# Exploring a minibinder's interface with adenylate kinase

The target is adenylate kinase from Candidatus Melainabacteria, and the starting design is a helical minibinder of 91 residues. All structures here are predicted, and rankings are computed from the modelled interfaces rather than measured.

Target sequence: MKTRVIFLGAPGSGKGTQAEKLAREMYLPHIDTGSMLREERASGSEEGKIAEKYMSEGQLVPMELVVKIIRNRLLKPDAKNGFILDGFPRSVEQAEELDKILAEIDEKIDYVINIDLDENVLIDRMAYRRSCKNCGQKYNLKFNPSEKDGICFVCGGILVQRADDNIETATKRIQTYKAETEPVIEYYRKKKLVKDIDGNRAIDDIFGDIMKIVKVKA

Starting design: QEEEEEEKEVKAEEKLFNKLLKLYQEGESSSSRFYSYLFSIIFFPFSVMIRVFKKLGKNNVSLEDLQILASYLFNEEEEEKVYKAIAEAQQ

Modelled complex:
């Protein structure tokens, strides 16, 4: 069974958590474009060496090279049965390139899973989230507070807020994301690949719906 | 030495990042040119990227702009590390 999935979702939607859970459950690679490209450079591959030369001179890496690196990653044996793609595509042009790459190997994207949340819920998730400076335990002052104000319940460390998690900045991040992502979502809606998932629920309930989608066409 | 080589990378990324930032501020964040800079910057090691973010934060680049650009470059886990490092550097 082949399962090729793109995850979309605004900051604070829990998109990454769901993508990681699905990748683990389905034994598929979770492909984060940023770490993939950094790993390609670090590997010393021919394409990575060419990219390194452009970068060290402060020059743009040609998009043709970036596309080639992505193509090579998607053709590796661990992606034979599919993959979970996160962070790409980020424009209609990139979505078209991805479809072309897959078509060359007689494959296609099977689902585009869009974790959907109202803007005000996203703002609350971001603005009130906290994490333990020491152990990384996650909290939300509104939805999942610690039993002791400012102190991690697990290890006793200090809870911190990300500098960008104030309401004004969170609002702008979400609005920017929506403006940039809407054309990509529309591109895939025209292909009838988009599955909208209500993200205002517990992690396991959201994941249960994702599994129903992925396993329906086994 | 190794410090001299990393400093060259920091300067190279900063140069590209400043152009990315300018494109963002001009409303060009959906353009193919913006993504060319983005995907070129994303190849730099995480340690180099953190150094550039710290430097730009000290040089009056708004935290809001840095946060938005970080959301293009990093996943959620990586973003958290970047902001933790910026906060530590301001002490």
């Amino acid at each position: 069974m082949k399962t090729r999935v793109i995850f979309l979702g605004a900051p604070g939607s829990g998109k990454g958590t769901q993508a990681e859970k699905l990748a683990r459950e389905m034994y598929l690679p979770h492909i984060d474009t940023g770490s993939m490209l950094r790993e390609e450079r670090a590997s010393g591959s021919e394409e990575g060496k060419i990219a390194e030369k452009y970068m060290s001179e402060g020059q743009l890496v040609p998009m043709e090279l970036v596309v080639k690196i992505i193509r090579n990653r998607l053709l590796k044996p661990d992606a034979k049965n599919g993959f979970i793609l996160d962070g790409f595509p980020r424009s209609v042009e990139q979505a078209e390139e991805l479809d072309k790459i897959l078509a060359e190997i007689d494959e296609k994207i099977d689902y585009v899973i869009n974790i959907d949340l109202d803007e005000n819920v996203l703002i609350d998730r971001m603005a009130y989230r906290r994490s333990c400076k020491n152990c990384g335990q996650k909290y939300n002052l509104k939805f999942n507070p610690s039993e002791k104000d400012g102190i991690c319940f697990v290890c006793g460390g200090i809870l911190v807020q990300r500098a960008d998690d104030n309401i004004e900045t969170a609002t702008k991040r979400i609005q920017t994301y929506k403006a940039e992502t809407e054309p990509v979502i529309e591109y895939y809606r025209k292909k009838k690949l988009v599955k909208d998932i209500d993200g205002n629920r517990a992690i396991d309930d959201i994941f249960g719906d994702i599994m129903k989608i992925v396993k329906v066409k086994a | 030495q190794e410090e001299e080589e990393e400093e060259k990378e920091v300067k190279a990324e900063e140069k590209l990042f400043n152009k990315l930032l300018k494109l963002y501020q001009e409303g060009e964040s959906s353009s193919s040119r913006f993504y060319s800079y983005l995907f070129s910057i994303i190849f730099f090691p995480f340690s180099v990227m953190i150094r550039v973010f710290k430097k730009l934060g000290k040089n009056n680049v708004s935290l809001e702009d840095l946060q938005i650009l970080a959301s293009y470059l990093f996943n959620e886990e990586e973003e958290e590390k970047v902001y933790k490092a910026i906060a530590e550097a301001q002490q």

Binder helix 2 sets Phe39 and Phe43 against a hydrophobic target surface that includes Leu37 and Val66. Helices 4 and 5 meet a more polar region around target Arg162, Asp164 and Arg173. Each variant changes the binder and is compared with the reference, the best design so far.

## 1. p.Ser29His, p.Met49Trp and p.Gln67Tyr

Ser29 hydrogen-bonds to target Glu180, Met49 grazes target Arg38, and Gln67 lies against target Asp164 and Thr169.

The variant ranks worse. His29 gives up the hydrogen bond and Trp49 finds no steady partner. Tyr67 additionally reaches target Ala163, but binder Leu63 loses it, so the ring may merely displace existing packing.

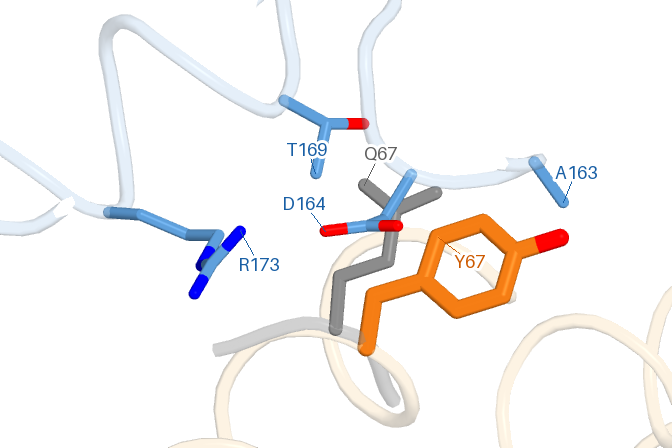
The p.Gln67Tyr site beside target Ala163, Asp164 and Thr169, with the old side chain gray, the new one orange and target residues blue. Each close-up shows one of several predicted models, with close polar atoms joined by dashes; the discussion ignores those that don't recur across predictions.

## 2. p.Phe43His, p.Phe44Leu and p.Gln67Glu

Phe43 nestles among target Leu37, Ala51, Met55, Val61, Val66 and Ile69. Loop residue Phe44 touches target Met55, and Gln67 adjoins target Asp164.

This combination ranks far worse, with no reliable placement on the target. A polar histidine in a hydrophobic pocket and a carboxylate beside an aspartate are both plausible causes.

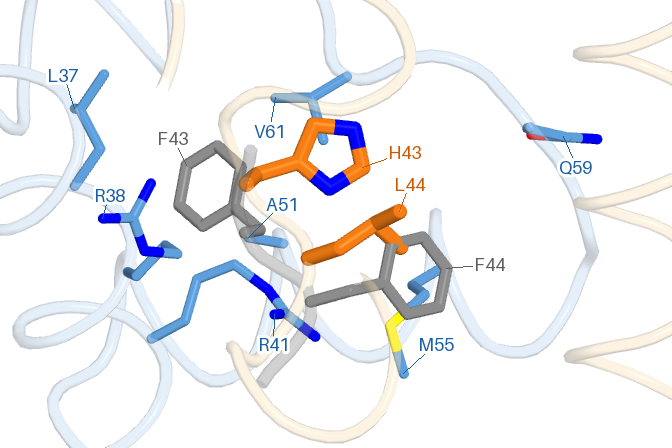
The p.Phe43His and p.Phe44Leu sites near target Leu37, Met55 and Val61.

## 3. p.Glu80Thr and p.Lys84Gln

In helix 5, Glu80 forms a salt bridge with target Lys138 and rests against target Arg162. Lys84 has no lasting target contact.

The pair ranks far worse, and the complex becomes uncertain. Short, neutral threonine cannot replace the salt bridge, which may explain the drop, though Gln84 could contribute.

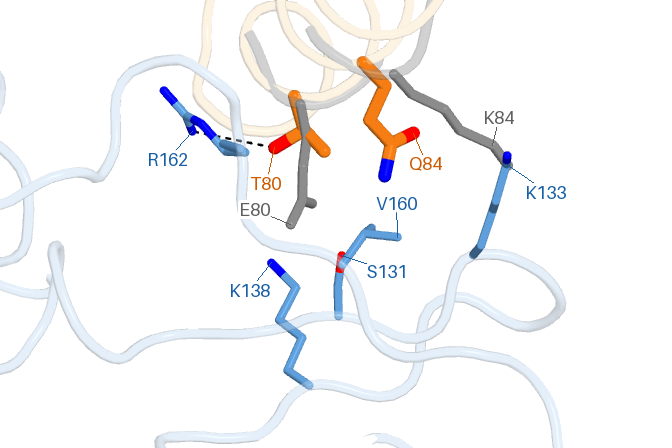
The p.Glu80Thr and p.Lys84Gln sites with target Lys138 and Arg162.

## 4. p.Phe39Tyr, p.Gly57Ala and p.Tyr72Gln

Phe39 sits among target Leu37, Met63, Val66, Phe88 and Gln94. Tyr72 hydrogen-bonds to target Glu180 and, through its backbone, target Arg90. Gly57 makes no steady contact.

The result ranks far worse and lacks a dependable pose. Burying a hydroxyl at position 39 may be costly, but the other changes cannot be excluded.

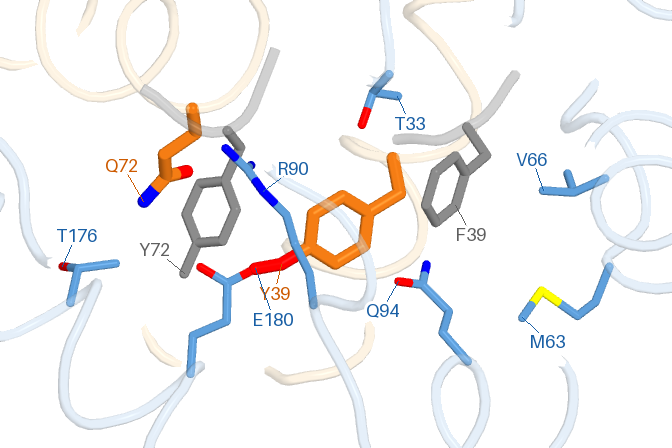
The p.Phe39Tyr and p.Tyr72Gln sites with target Met63, Val66, Arg90 and Glu180.

## 5. p.Leu16Tyr, p.Tyr37Thr and p.Phe39Gly

Leu16, in helix 1, touches target Gly58. Tyr37 leans on target Leu60, while Phe39 fills its largely hydrophobic pocket.

Again the variant ranks far worse, without a trustworthy complex. Glycine probably leaves the pocket empty and loosens helix 2, while threonine offers less packing surface than tyrosine.

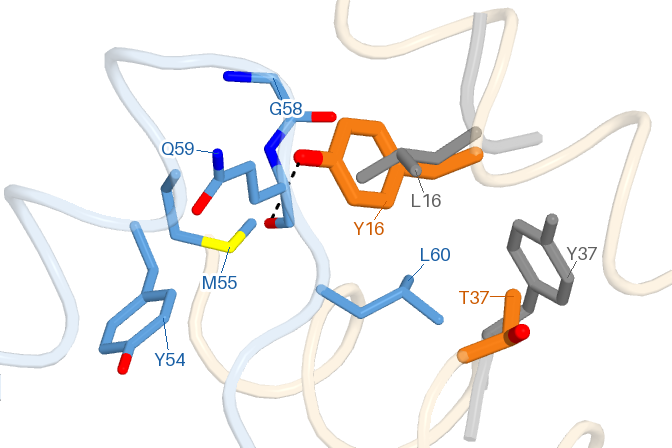
The p.Leu16Tyr and p.Tyr37Thr sites near target Gly58 and Leu60.

## 6. p.Tyr35Glu and p.Phe44Tyr

Tyr35 lies against target Arg90 and Ser91, hydrogen-bonding to the Arg90 backbone and target Glu180. Phe44 contacts target Met55.

The ranking is about level, so the starting design remains the reference. Glu35 hydrogen-bonds to target Ser91 and Gln94, perhaps offsetting the lost contacts and its closeness to target Glu93. Tyr44 preserves the ring and its packing.

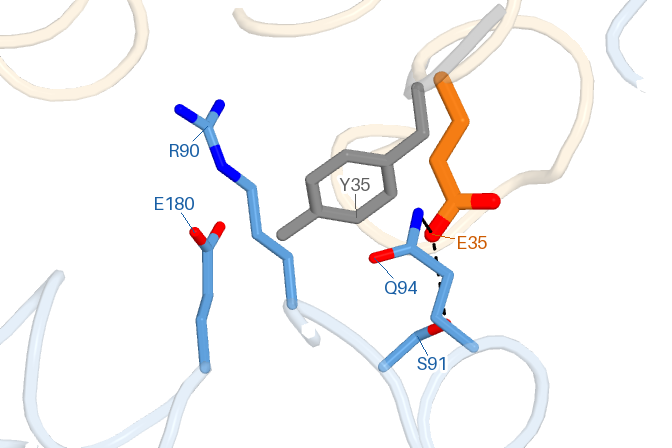
The p.Tyr35Glu site among target Arg90, Ser91, Gln94 and Glu180.

## 7. p.Phe44Ile, p.Asn75Gln and p.Lys84Met

Phe44 rests on target Met55, loop residue Asn75 hydrogen-bonds to target Asp32, and Lys84 has no steady partner.

Together these rank far worse, leaving the pose unresolved. Position 44 may prefer a ring, since tyrosine is tolerated while leucine and isoleucine appear in much poorer variants. The longer Gln75 might also miss its hydrogen bond.

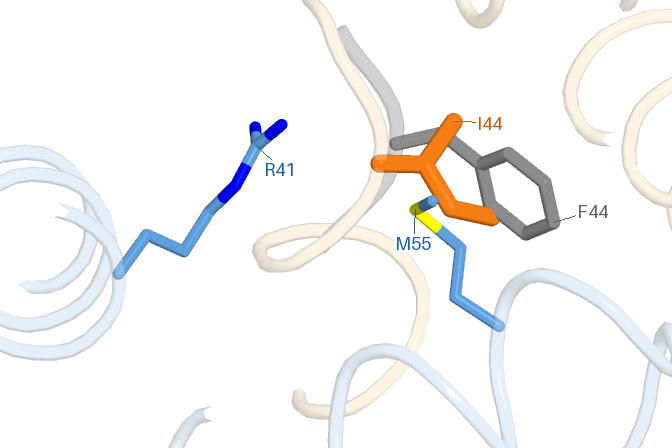
The p.Phe44Ile site beside target Arg41 and Met55.

## 8. p.Ser32Ala, p.Phe46Ile and p.Leu73Phe

Ser32 only brushes target Glu93, and Phe46 and Leu73 only brush target Arg38.

The variant ranks far worse, with no convincing pose. Such faint contacts do not explain this; the binder's own packing may be disturbed.

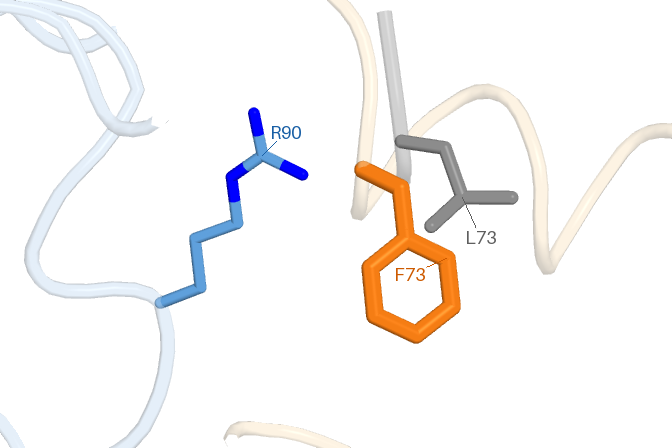
The p.Leu73Phe site with target Arg90.

## 9. p.Glu64Thr, p.Ser71Asp and p.Ala87Ser

In helix 4, Glu64 forms a salt bridge with target Lys172 but sits near target Glu168. Ser71 grazes target Arg90 and Arg173, and Ala87 has no steady contact.

This variant ranks better and becomes the reference, carrying all three changes forward. Thr64 hydrogen-bonds to target Thr169 and sheds the like-charge pairing. Asp71 takes over a salt bridge to target Arg173 from binder Glu79, while Ser87 remains without a partner. Better charge matching is a plausible explanation.

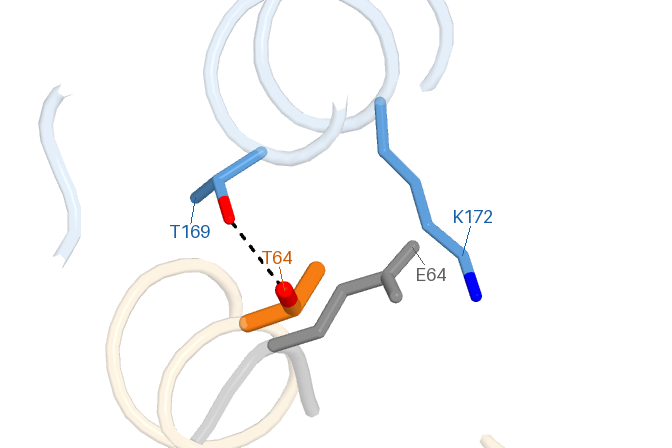
The p.Glu64Thr site beside target Thr169 and Lys172.

## 10. p.Ile42Phe, p.Met49Phe and p.Thr64Glu

Ile42 lies against target Gly34 and Leu37, Met49 skims target Arg38, and Thr64 hydrogen-bonds to target Thr169.

The variant ranks about the same, and the reference stays. Each replacement keeps its predecessor's partners. Restoring Glu64 without evident cost suggests that threonine is not essential to the previous gain.

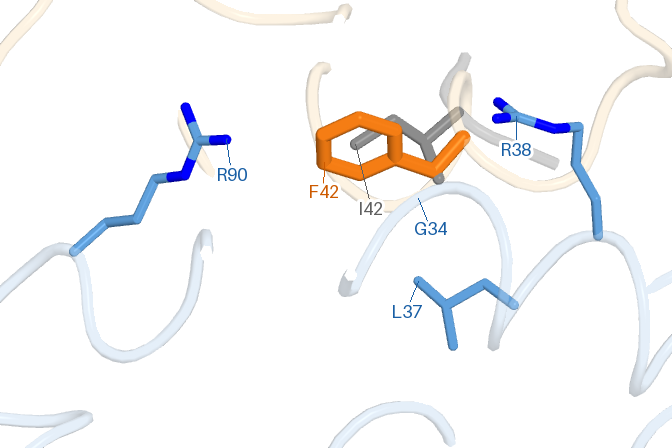
The p.Ile42Phe site near target Gly34, Leu37 and Arg38.

## 11. p.Glu9Asp and p.Glu80Lys

Glu9 forms a salt bridge with target Arg41, close to target Glu52. Glu80 pairs with target Lys138.

These changes rank worse. Asp9 keeps its bridge, but Lys80 now faces another lysine, and binder Glu79 switches from target Arg162 to Arg173. As in variant 3, losing the acid at position 80 is a likely cause.

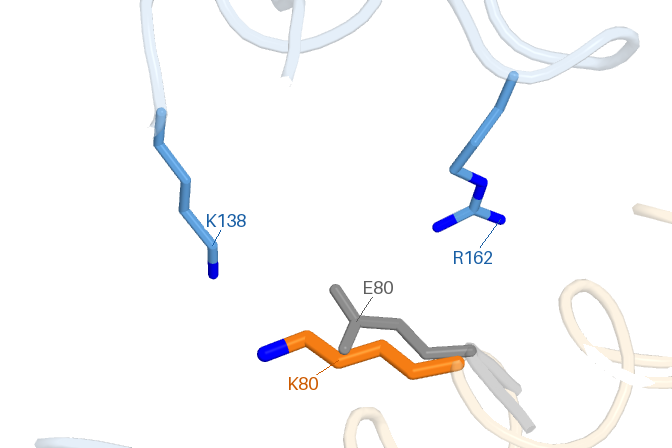
The p.Glu80Lys site with target Lys138 and Arg162.

## 12. p.Ile42Leu and p.Gln67Val

Ile42 touches target Gly34 and Leu37. Gln67 now hydrogen-bonds to target Arg162 and lies against target Asp164, Thr169 and Arg173.

The pair ranks better, and both changes enter the new reference. Leu42 keeps the same partners, and Val67 retains target Asp164 and Arg173 without the hydrogen bond. Elsewhere, binder Leu16, Ser36 and Leu38 gain packing, but they also do so in variant 10, so that alone is insufficient. Leucine's helix preference or valine's compact fit may help.

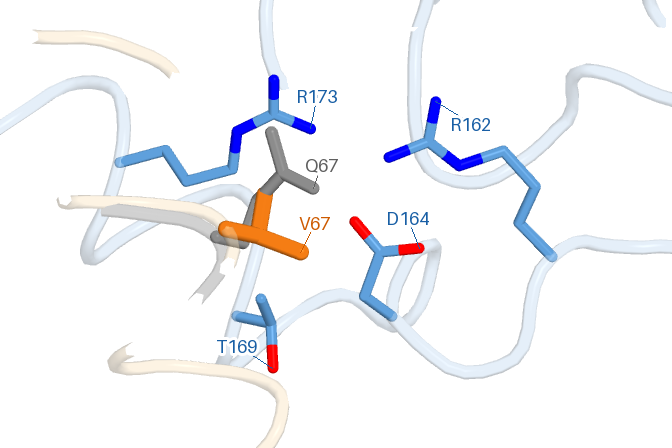
The p.Gln67Val site among target Arg162, Asp164, Thr169 and Arg173.

## 13. p.Phe43Met and p.Tyr72Met

Phe43 occupies the pocket around target Leu37 and Met55. Tyr72 lies on target Thr176 and Glu180, with a backbone hydrogen bond to target Arg90.

The ranking is essentially unchanged, and neither change is kept. Met43 retains target Leu37, Met55 and Val61 and adds a backbone hydrogen bond to target Arg41. Met72 keeps its backbone bond and Glu180 packing. Flexible, hydrophobic methionine apparently substitutes adequately here.

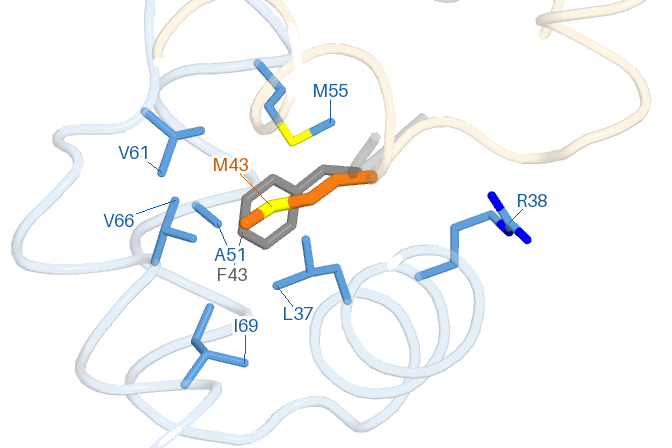
The p.Phe43Met site among target Leu37, Met55, Val61 and Val66.

## 14. p.Ser36Ala and p.Phe43Met

Ser36 rests against target Leu60, and Phe43 fills the neighbouring pocket.

This pairing ranks far worse. Ala36 only grazes target Val61, Met43 loses that residue, and binder Glu9 loses its bridge to target Arg41. Because Met43 is tolerated in variant 13, suspicion falls on Ala36 or the combination. The missing Leu60 contact explains little, since variant 9 also lacks it.

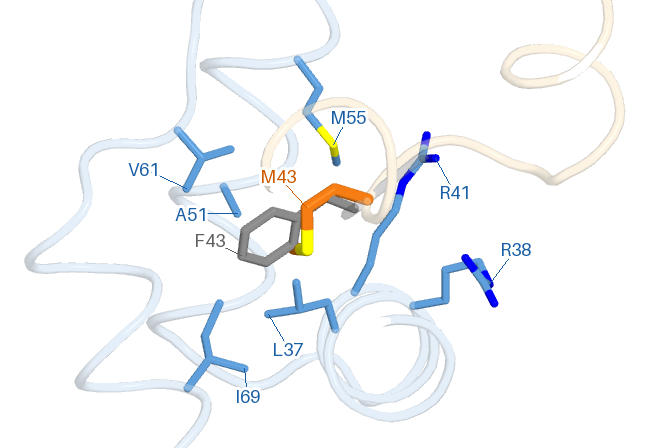
The p.Phe43Met site with target Leu37, Arg41, Met55 and Ile69.

## 15. p.Pro45Tyr and p.Tyr83Asp

Loop residue Pro45 lightly touches target Arg38 and Arg41. Tyr83 lies against target Arg162 and Asp164 and hydrogen-bonds to the backbone of target Ala163.

The variant ranks far worse, and no credible pose emerges. Asp83 would replace a ring with negative charge near target Asp164, while removing proline could reshape the loop.

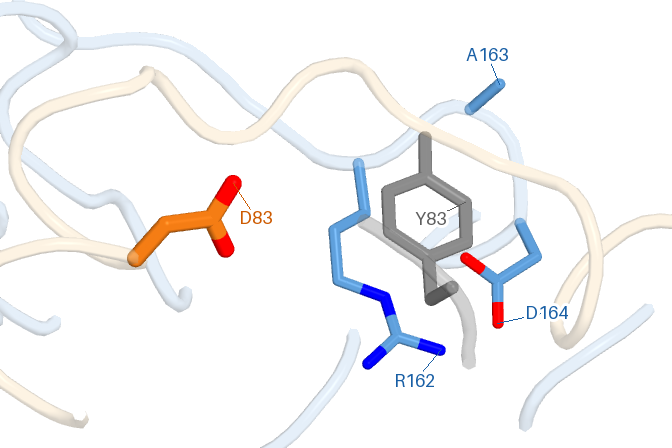
The p.Tyr83Asp site, overlaid on the reference pose, with target Arg162, Ala163 and Asp164.

## What this target wants

Variant 12 is the best design, combining p.Ile42Leu, p.Glu64Thr, p.Gln67Val, p.Ser71Asp and p.Ala87Ser. It ranks far better than the start, with a confidently predicted interface.

Final design: QEEEEEEKEVKAEEKLFNKLLKLYQEGESSSSRFYSYLFSILFFPFSVMIRVFKKLGKNNVSLTDLVILADYLFNEEEEEKVYKAISEAQQ

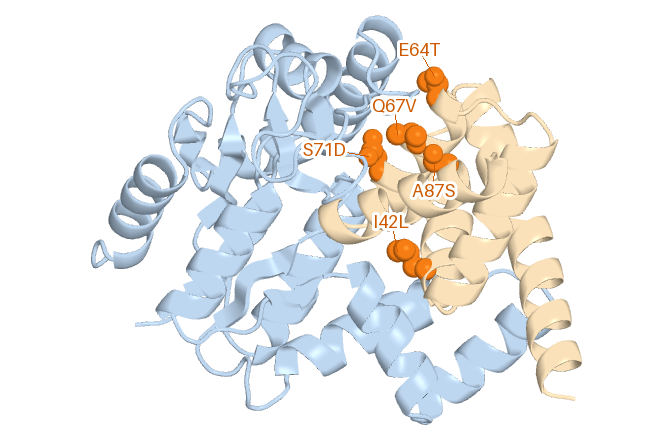
The final complex, with the target pale blue, the binder pale orange and side chains differing from the start as orange spheres.

Because changes come in groups, individual preferences remain inferences. The predictions favor a hydrophobic anchor on the binder: phenylalanine at 39, phenylalanine or possibly methionine at 43, leucine at 42 and a ring at 44. They also favor acids at binder positions 71 and 80, facing target Arg173 and Lys138, with compact valine at 67 and tyrosine at 83 beside target Asp164. Binder positions 35 and 64 appear more forgiving.

The predictions disfavor polar groups or cavities in the anchor, new acids beside target Asp164 and positive charge facing target Lys138. They also counsel care with binder Ser36, Pro45, Phe46 and Leu73, whose modest contacts may understate their structural roles.